The target was ribosomal protein S18-alanine N-acetyltransferase from Heimdallarchaeum.

Target sequence: MIRIREMQTEDIVDVYDLERITFAFPFPELYISLIFFQNPDLCFALEIDVNLSNNNNSYSKIIGFILGGRSSFKSEAHILSIAIHRNFRKKGYGKMILRYFITRVKELGFNSIKLEVRVTNNYAINLYEKMGFKRIRTIRKYYEDRENAYLYRLIL

Starting nanobody, numbered sequentially along the chain: QVQLQESGGGLVQAGGSLRLSCAASGSDSDIDIGGWYRQAPGKQRELVAVIFGEKAYYADSVKGRFTISRDNAKNTVYLQMDSLRPEDTAVYYCNAIFEDNPSPAYWGQGTQVTVSS

Backbone model:
């Protein structure tokens, strides 16, 4: 079964493992830990139940996450990192966890969500635009390898 | 080349106290984020505490018993462990991110803490 839930302290190692294999310049585990402690209500995990051979032995595997924070702008949430494990992409899970995040930040009283995305990440850009995010501007040389970012915002 | 060295581990009776130290060398800048993790035999590494600026954060299992602190003059992070329990037995690892070098976080070699009942 697939479920989305609030992240727990025990998830940090698995979230870091997924962050590390997903991004060229991953957040360090210690920084992920700090994000979570400061914003536990904005961090979510997507997990799948894995049945072992006899149905009495199952465990959950984290296959996606969102790490959220608070923008310096009043009442704005900031998606700091979002990932779906590559073996689970193009199955609607990215949309699912992003929609979950949007719903939860609305419940928390936020007025908007911002994020940055590599200008070359056409898959993510298409997803954000389909979800109603609008491109606000280009941030030049935003990433460690000096790639530009687009700033996107969703008004809630 | 930054190095982190943990010290202060050892054998202690339940209810006792230990103070761990994590001294940084080879860095031109202060620690920005400091942290302690632990790993018991056969278990996954787990977060114990994080310090950023003057703010400290703790895992629920140690909250109220452990205190993380730092001394920027010595570039050192501390973990005061009080009211120790046998389940606190683990190798404790220091981790740090430095202010002007956001390269991968540095880890120490670990220090063993053993709490006897």
């Amino acid at each position: 079964m697939i479920r989305i839930r609030e992240m727990q302290t025990e998830d940090i190692v698995d979230v870091y493992d997924l962050e590390r294999i997903t991004f060229a310049f991953p957040f360090p585990e210690l920084y992920i830990s700090l994000i979570f402690f400061q914003n536990p209500d904005l961090c979510f995990a997507l997990e799948i139940d894995v049945n072992l051979s006899n149905n009495n032995n199952s465990y959950s595997k984290i296959i996606g996450f969102i790490l959220g924070g608070r923008s310096s702008f009043k009442s704005e949430a900031h998606i700091l990192s979002i990932a779906i494990h590559r073996n689970f992409r193009k199955k609607g899970y990215g949309k699912m966890i992003l929609r979950y995040f949007i719903t939860r930040v609305k419940e928390l009283g936020f007025n908007s969500i911002k994020l940055e995305v590599r200008v070359t990440n056409n898959y993510a850009i298409n997803l954000y635009e389909k979800m109603g995010f609008k491109r606000i501007r280009t941030i030049r040389k935003y990433y460690e390898d000096r790639e530009n970012a687009y700033l996107y915002r969703l008004i809630l | 080349q930054v190095q982190l060295q943990e010290s202060g581990g050892g054998l202690v009776q339940a209810g006792g106290s230990l103070r761990l130290s994590c001294a940084a060398s080879g860095s031109d800048s202060d620690i920005d984020i400091g942290g302690w993790y632990r790993q018991a035999p056969g278990k996954q590494r787990e977060l114990v505490a994080v310090i950023f600026g003057e703010k400290a954060y703790y895992a629920d299992s140690v909250k109220g018993r452990f205190t993380i602190s730092r001394d920027n003059a010595k570039n050192t992070v501390y973990l005061q462990m009080d009211s120790l329990r046998p389940e606190d037995t683990a190798v404790y690892y220091c981790n740090a991110i430095f202010e002007d070098n956001p390269s991968p976080a540095y880890w120490g070699q670990g220090t063993q803490v053993t709490v006897s009942s």

All structures and outcomes here were computed, so each verdict reflects a predicted interface score and not a measured affinity.

## Design 1

P104V, made in CDR3 of the starting nanobody, strengthened the modelled interaction. The proline had made no consistent contact with the target, and the valine only grazed target P28. So light a contact hardly explained the gain, although removing the proline ring may have let the loop settle more favorably. This design became the template, the best sequence so far and the basis for further changes.

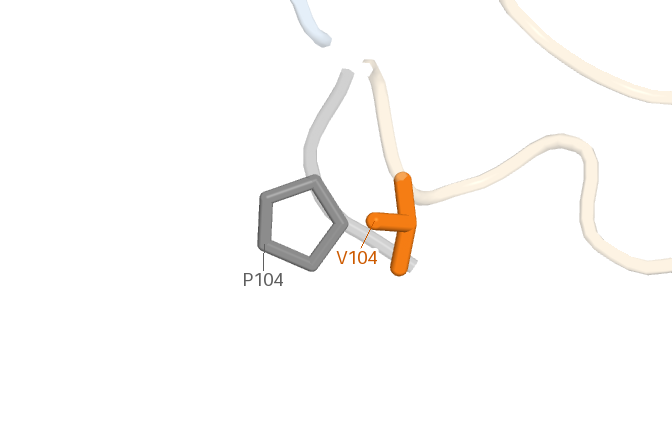
P104V is shown with the old side chain in gray and the new one in orange; target residues, blue in close-ups, are too distant to be drawn here. Here and below, any dashes link polar atoms that lie close in one sampled model; the discussion ignores those that don't recur across predictions.

## Design 2

With V50H/A96L/I97W/A105K, predicted binding was far weaker than for the template. Binder V50 had rested against target L30 and F37, and binder I97 against target P28, L30 and Y31, while the two alanines made only glancing contacts. The variant could not be placed reliably, so its contacts were unknown. Adding polarity, bulk and charge beside a largely nonpolar patch was a plausible cause, but no single change could be blamed.

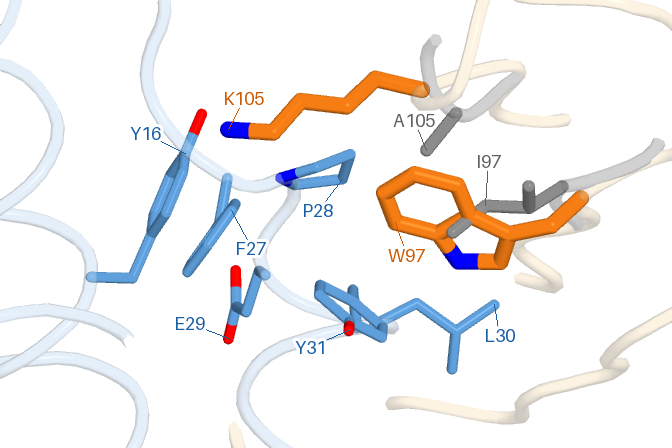
I97W and A105K are overlaid on the template's pose, with target Y16, F27, P28, E29, L30 and Y31.

## Design 3

G34A/G35S/Y57R/I97L was predicted to diminish binding greatly. In the template, both glycines lay lightly against target L30, and binder Y57 covered target L34 and F37. No dependable binding mode emerged for the variant. Arginine may have been a poor substitute for an aromatic ring on those hydrophobic residues, and the other three changes could all have altered the fit around target L30.

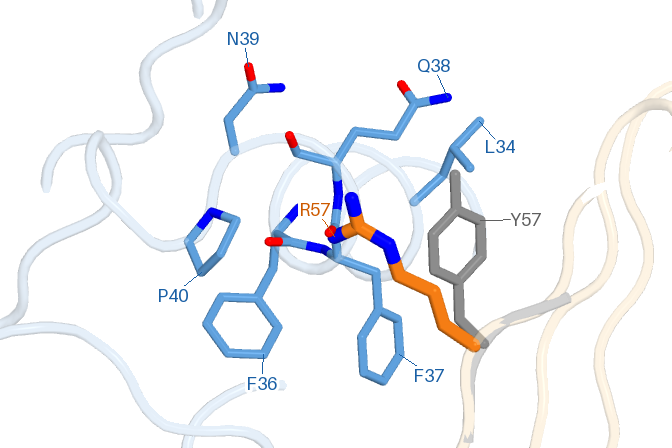
Y57R is superimposed on the template's pose beside target L34, F36, F37, Q38, N39 and P40.

## Design 4

The combination I33L/G34T/N95W/I97R was far inferior by the score. All four original residues had touched target L30, and the two isoleucines had also reached target Y31. The prediction left the variant's position uncertain. Tryptophan and arginine are much larger than the residues they replaced, so crowding around target L30 was a reasonable inference, as was the cost of burying a charge.

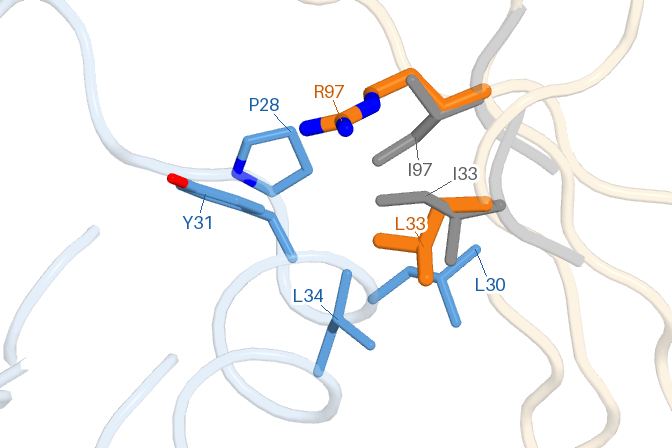
I97R and I33L are laid onto the template's pose, with target P28, L30, Y31 and L34.

## Design 5

After I33M/F52H/Y58H/I97P, the modelled interaction became much weaker. Binder I33, F52 and I97 had together covered target P28, L30, Y31 and L34, whereas binder Y58 only brushed target F37. The new complex was too uncertain for its contacts to be read. Proline restricts the backbone and may have distorted the base of CDR3, while histidine at binder position 52 offered a more polar partner to a leucine.

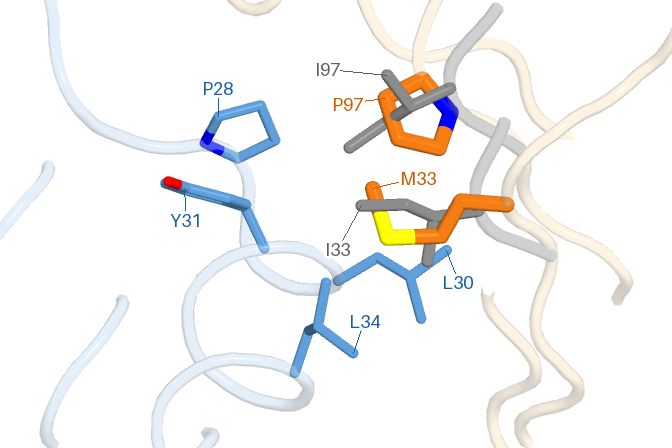
I33M and I97P appear with target P28, L30, Y31 and L34.

## Design 6

The single change Y57V in CDR2 made predicted binding far weaker. The tyrosine had spanned target L34 and F37, but valine reached only F37. Losses spread across the interface: binder Q44, V50 and I97 parted from target V13, F37 and Y31, respectively. A new contact between binder F52 and target Q38 did not make up for them.

Because nothing else was changed, this design isolated the importance of binder position 57. The broad ring probably helped to seat the whole nanobody against the target helix in a way that a short, branched side chain could not.

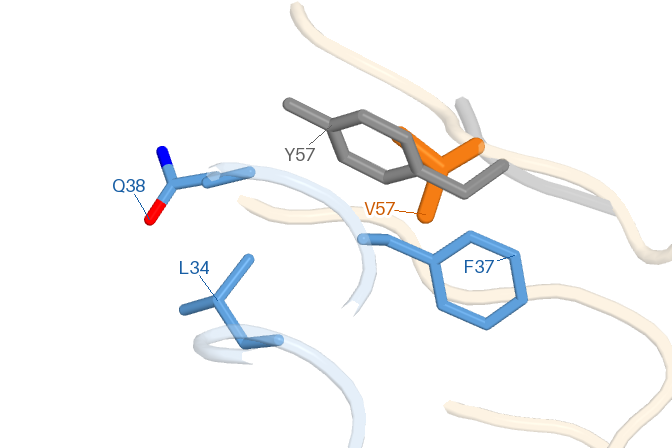
Y57V is shown beside target L34, F37 and Q38.

## Design 7

G34A/V50I/Y57A/N95I was inferior to the template by the score. Binder A57 kept target F37 but lost L34, and binder I97 no longer met target Y31. The larger I50 of the binder retained target L30 and exchanged F37 for S33 and L34. Binder A34 and I95 met target L30 much as their predecessors had.

The setback was smaller than with Y57V alone, even though alanine is smaller than valine. The isoleucine at position 50 may have partly compensated by covering target L34, but it was not tested separately.

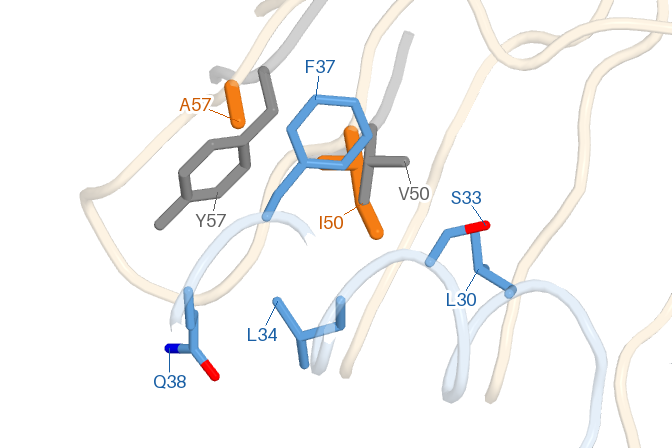
V50I and Y57A are drawn with target L30, S33, L34, F37 and Q38.

## Design 8

V50R/Y57V/A59G/N95G weakened the modelled interaction severely. No trustworthy arrangement of the two proteins was found. The set included Y57V, already damaging alone, so the effects of the others could not be judged. In principle, arginine put a long, charged chain where valine had met target L30 and F37, and glycine at binder position 95 removed a side chain that had leaned on target L30.

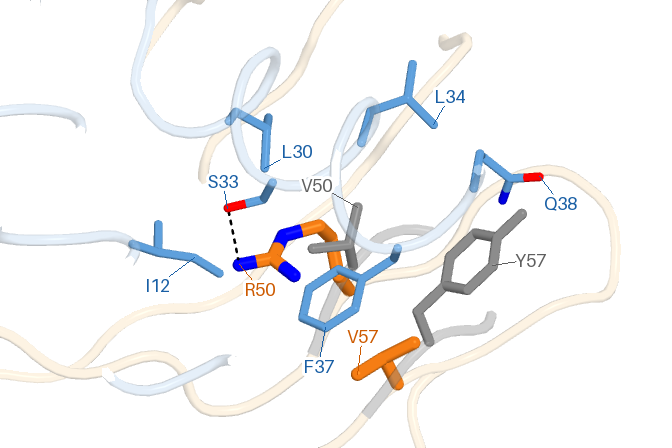
V50R and Y57V appear with target I12, L30, S33, L34, F37 and Q38.

## Design 9

A56G in CDR2 left predicted binding essentially unchanged. Neither alanine nor glycine made a lasting contact with the target. Although this position adjoined the sensitive binder Y57, its methyl group appeared dispensable, a reminder that neighbors in sequence can have very different roles. The change was not kept.

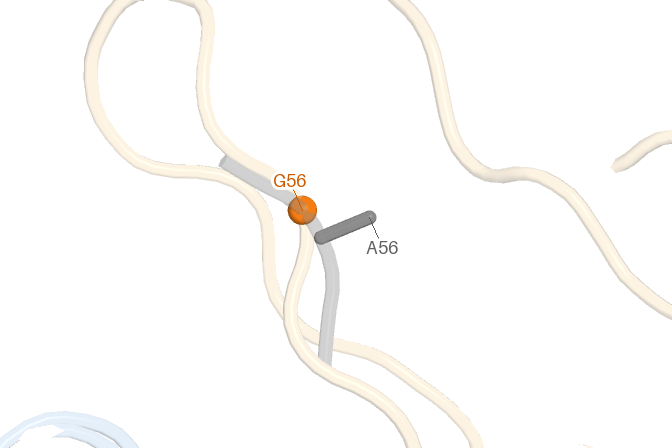
A56G is shown with no target residue near enough to be drawn.

## Design 10

For G34P/G35Y/A59P/P102L, predicted binding was much weaker. The replaced residues had made only faint contacts: the glycines with target L30, the alanine with target T9 and F37, and the proline with target P28. The variant had no reliable placement, and those contacts alone did not explain so large a loss. Two new prolines and a tyrosine in place of glycine may have disturbed the strands supporting the binding face.

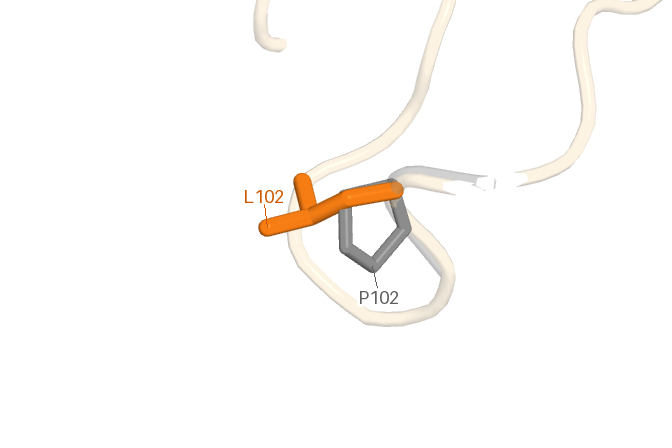
P102L is overlaid on the template's pose, with no target residue within drawing range.

## Design 11

D32N in CDR1 was level with the template by the score. The change removed a negative charge while preserving size, and neither residue engaged the target consistently. That charge therefore seemed to matter little to the interface, and the template retained its aspartate.

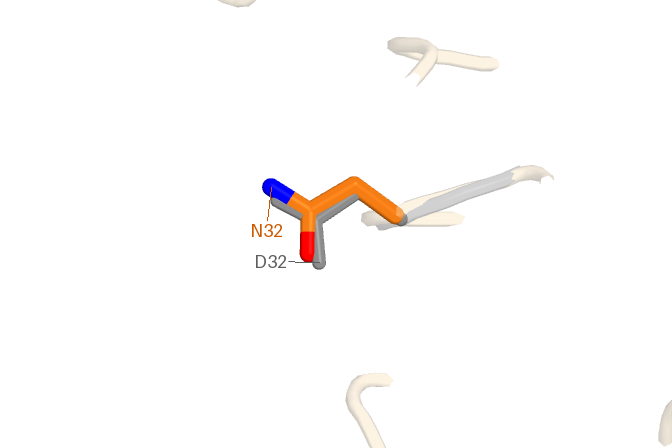
D32N appears without target residues, none being close enough to draw.

## Design 12

With F98L in CDR3, the modelled interaction stayed about the same. Unlike the adjacent binder I97, neither the phenylalanine nor the leucine had a stable partner on the target, which probably explained why the ring could be spared. The template still carried P104V alone.

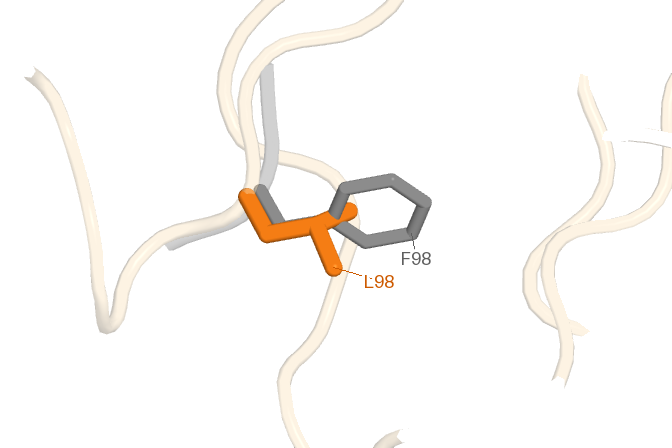
F98L is shown, with the target too far away to be drawn.

## Design 13

F52V/K55T/E99V/A105G was predicted to boost binding. Valine at binder position 52 preserved the contact with target L34, and glycine at 105 skimmed target P28 as alanine had. Binder positions 55 and 99 had no persistent target contact before or after.

The added contacts came from unchanged residues, as binder L47 met target I12 and binder V50 met target L34. This suggested a small adjustment that improved hydrophobic packing, although no one change could be credited. All four joined P104V in the new template.

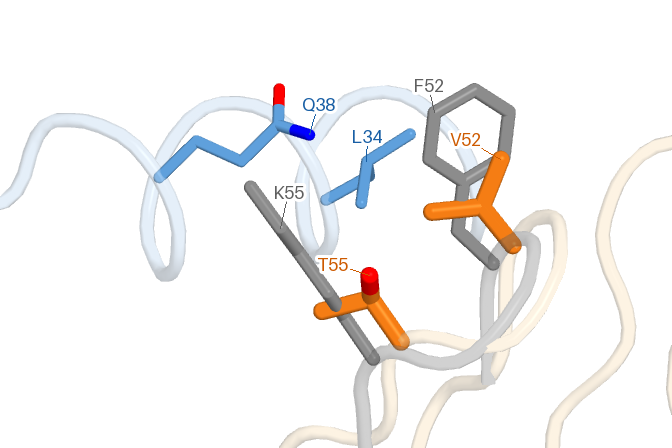
F52V and K55T are drawn with target L34 and Q38.

## Design 14

Against the new template, I33M/G35K/V52I/A59N was far inferior by the score. Binder I33 had lain against target L30 and L34, and binder V52 against L34, while the glycine and alanine had just reached target L30 and F37, respectively. The variant could not be positioned with confidence. Lysine in place of a glycine beside target L30 was a chemically plausible culprit, but its effect was not isolated.

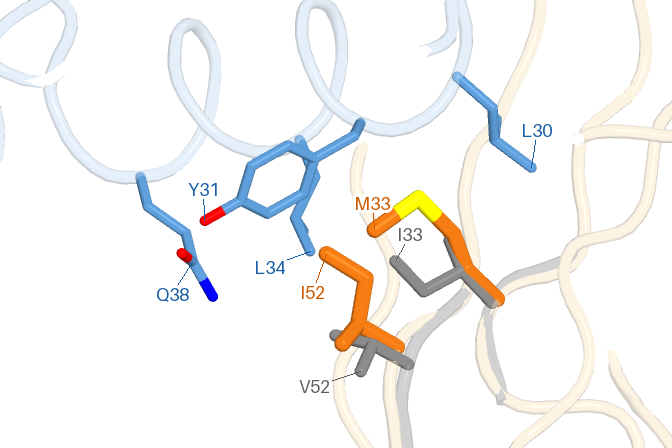
I33M and V52I are superimposed on the template's pose, with target L30, Y31, L34 and Q38.

## Design 15

D30R/V52F/T55K/A56G made no clear difference to predicted binding. Phenylalanine at binder position 52 met target L34 just as valine had, and the other three positions remained without regular target contacts. Elsewhere, binder L47 picked up target T9.

Two changes from design 13 had thus been reversed at no evident cost. This hinted that E99V or A105G mattered more to that gain, though the accompanying D30R and A56G left the question open. The template was retained.

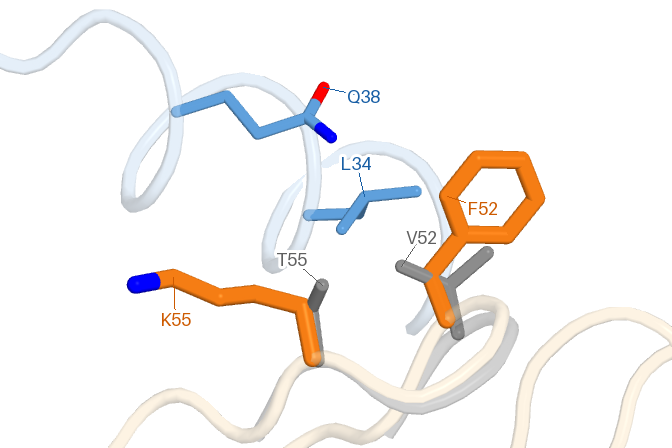
V52F and T55K appear beside target L34 and Q38.

## Design 16

With I33V/Y57L/N95T/G105N, the modelled interaction got much weaker. In the template, binder Y57 reached target L34, F37 and Q38, but leucine held only F37. Binder Y37 also lost its packing against target L30, and the hydrogen bond from binder S103 to target E144 disappeared.

There were gains as well. Binder N105 settled against target P28 and hydrogen-bonded to the backbone of target E29 and L30, while binder Y37 and W107 made new interactions with target E29. Binder V33 added target Y31, and binder T95 kept target L30. New contacts evidently did not guarantee a better interface, perhaps because they could not replace the tyrosine.

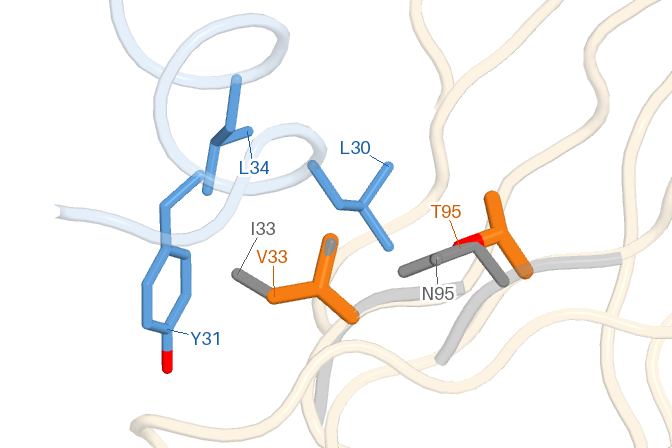
I33V and N95T are shown with target L30, Y31 and L34.

## Design 17

I33Y/Y57S/Y58F/A96L was predicted to diminish binding sharply. Serine at binder position 57 retained target F37 but gave up L34 and Q38. Binder Y33 added target Y31, binder F58 still grazed target F37, and binder L96 lost the alanine's light touch on target L30.

Farther away, binder Q44, L47 and N95 lost their packing against target V13, I12 and L30, respectively. Binder Y37 gained a hydrogen bond to the backbone of target L30, and binder W107 met target E29. The pattern suggested that the nanobody had shifted into a poorer fit.

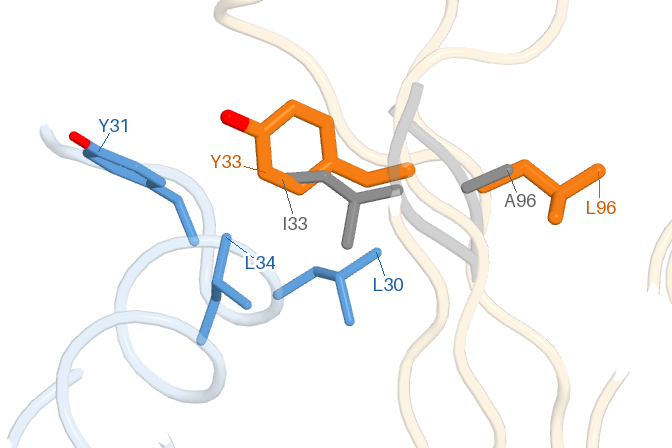
I33Y and A96L are drawn with target L30, Y31 and L34.

## Design 18

Predicted binding was far weaker with V52F/Y57L/P102G/S103L. Leucine at binder position 57 again kept only target F37, and binder V50 lost its contact with that residue. Binder F52 stayed on target L34, while binder G102 no longer brushed target P28. At binder position 103, leucine traded the hydrogen bond to target E144 for packing against target F27, P28 and Y31. Binder Y37 also gained a hydrogen bond to the backbone of target L30. In light of design 6, removal of the tyrosine was the likeliest cause, although the lost hydrogen bond may have contributed.

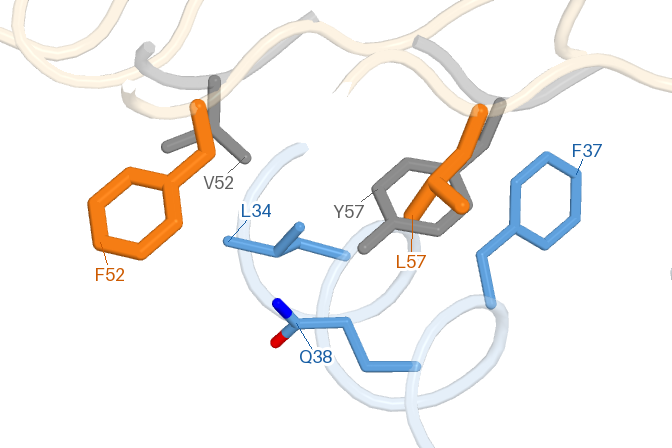
Y57L and V52F appear with target L34, F37 and Q38.

## The resulting nanobody

Design 13 was the best overall and was superior to the starting nanobody by the score. It carried F52V/K55T/E99V/P104V/A105G, and its interface was predicted with confidence.

Final sequence: QVQLQESGGGLVQAGGSLRLSCAASGSDSDIDIGGWYRQAPGKQRELVAVIVGETAYYADSVKGRFTISRDNAKNTVYLQMDSLRPEDTAVYYCNAIFVDNPSVGYWGQGTQVTVSS

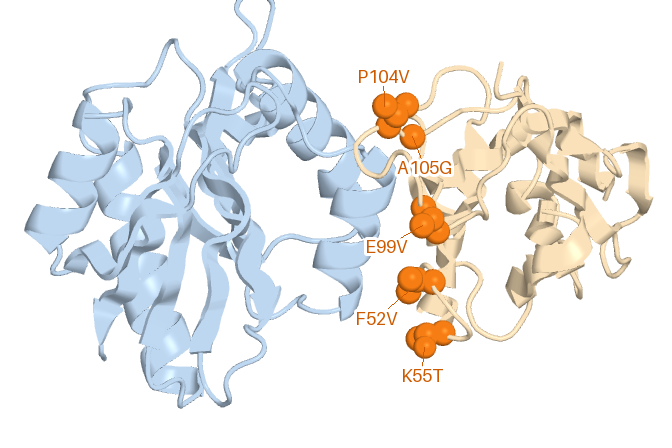
The whole final complex is shown with the target in pale blue, the binder in pale orange and the side chains that differ from the start as orange spheres.

## What the predictions favored

The predictions favored a closely fitting, mostly nonpolar surface over the target helix bearing L30, L34 and F37. The clearest preference was for tyrosine at binder position 57, lying across target L34, F37 and Q38. Every design that replaced it fared worse, although only valine was tested alone and no other aromatic residue was tried. Around target L30, the favored binder residues were aliphatic I33, V50 and I97, compact N95, and glycines at 34 and 35, on evidence from combined changes. Binder position 52 accepted valine or phenylalanine against target L34.

The nanobody framework, never varied, supplied much of the remaining interface. Its hydrophobic L47 covered target I12, S33 and F37, its Y37 and Q44 hydrogen-bonded to target S33 and D14, respectively, and its R45 formed a salt bridge with target E29. In CDR3, S103 added a hydrogen bond to target E144.

Gains in predicted binding came from changes mainly at the margins of this surface, with only P104V shown to help by itself. The predictions therefore favored keeping the central residues and varying their periphery. They disfavored removing binder Y57, even when new contacts formed elsewhere, and combinations that brought charge, bulky side chains or proline into the positions surrounding target L30.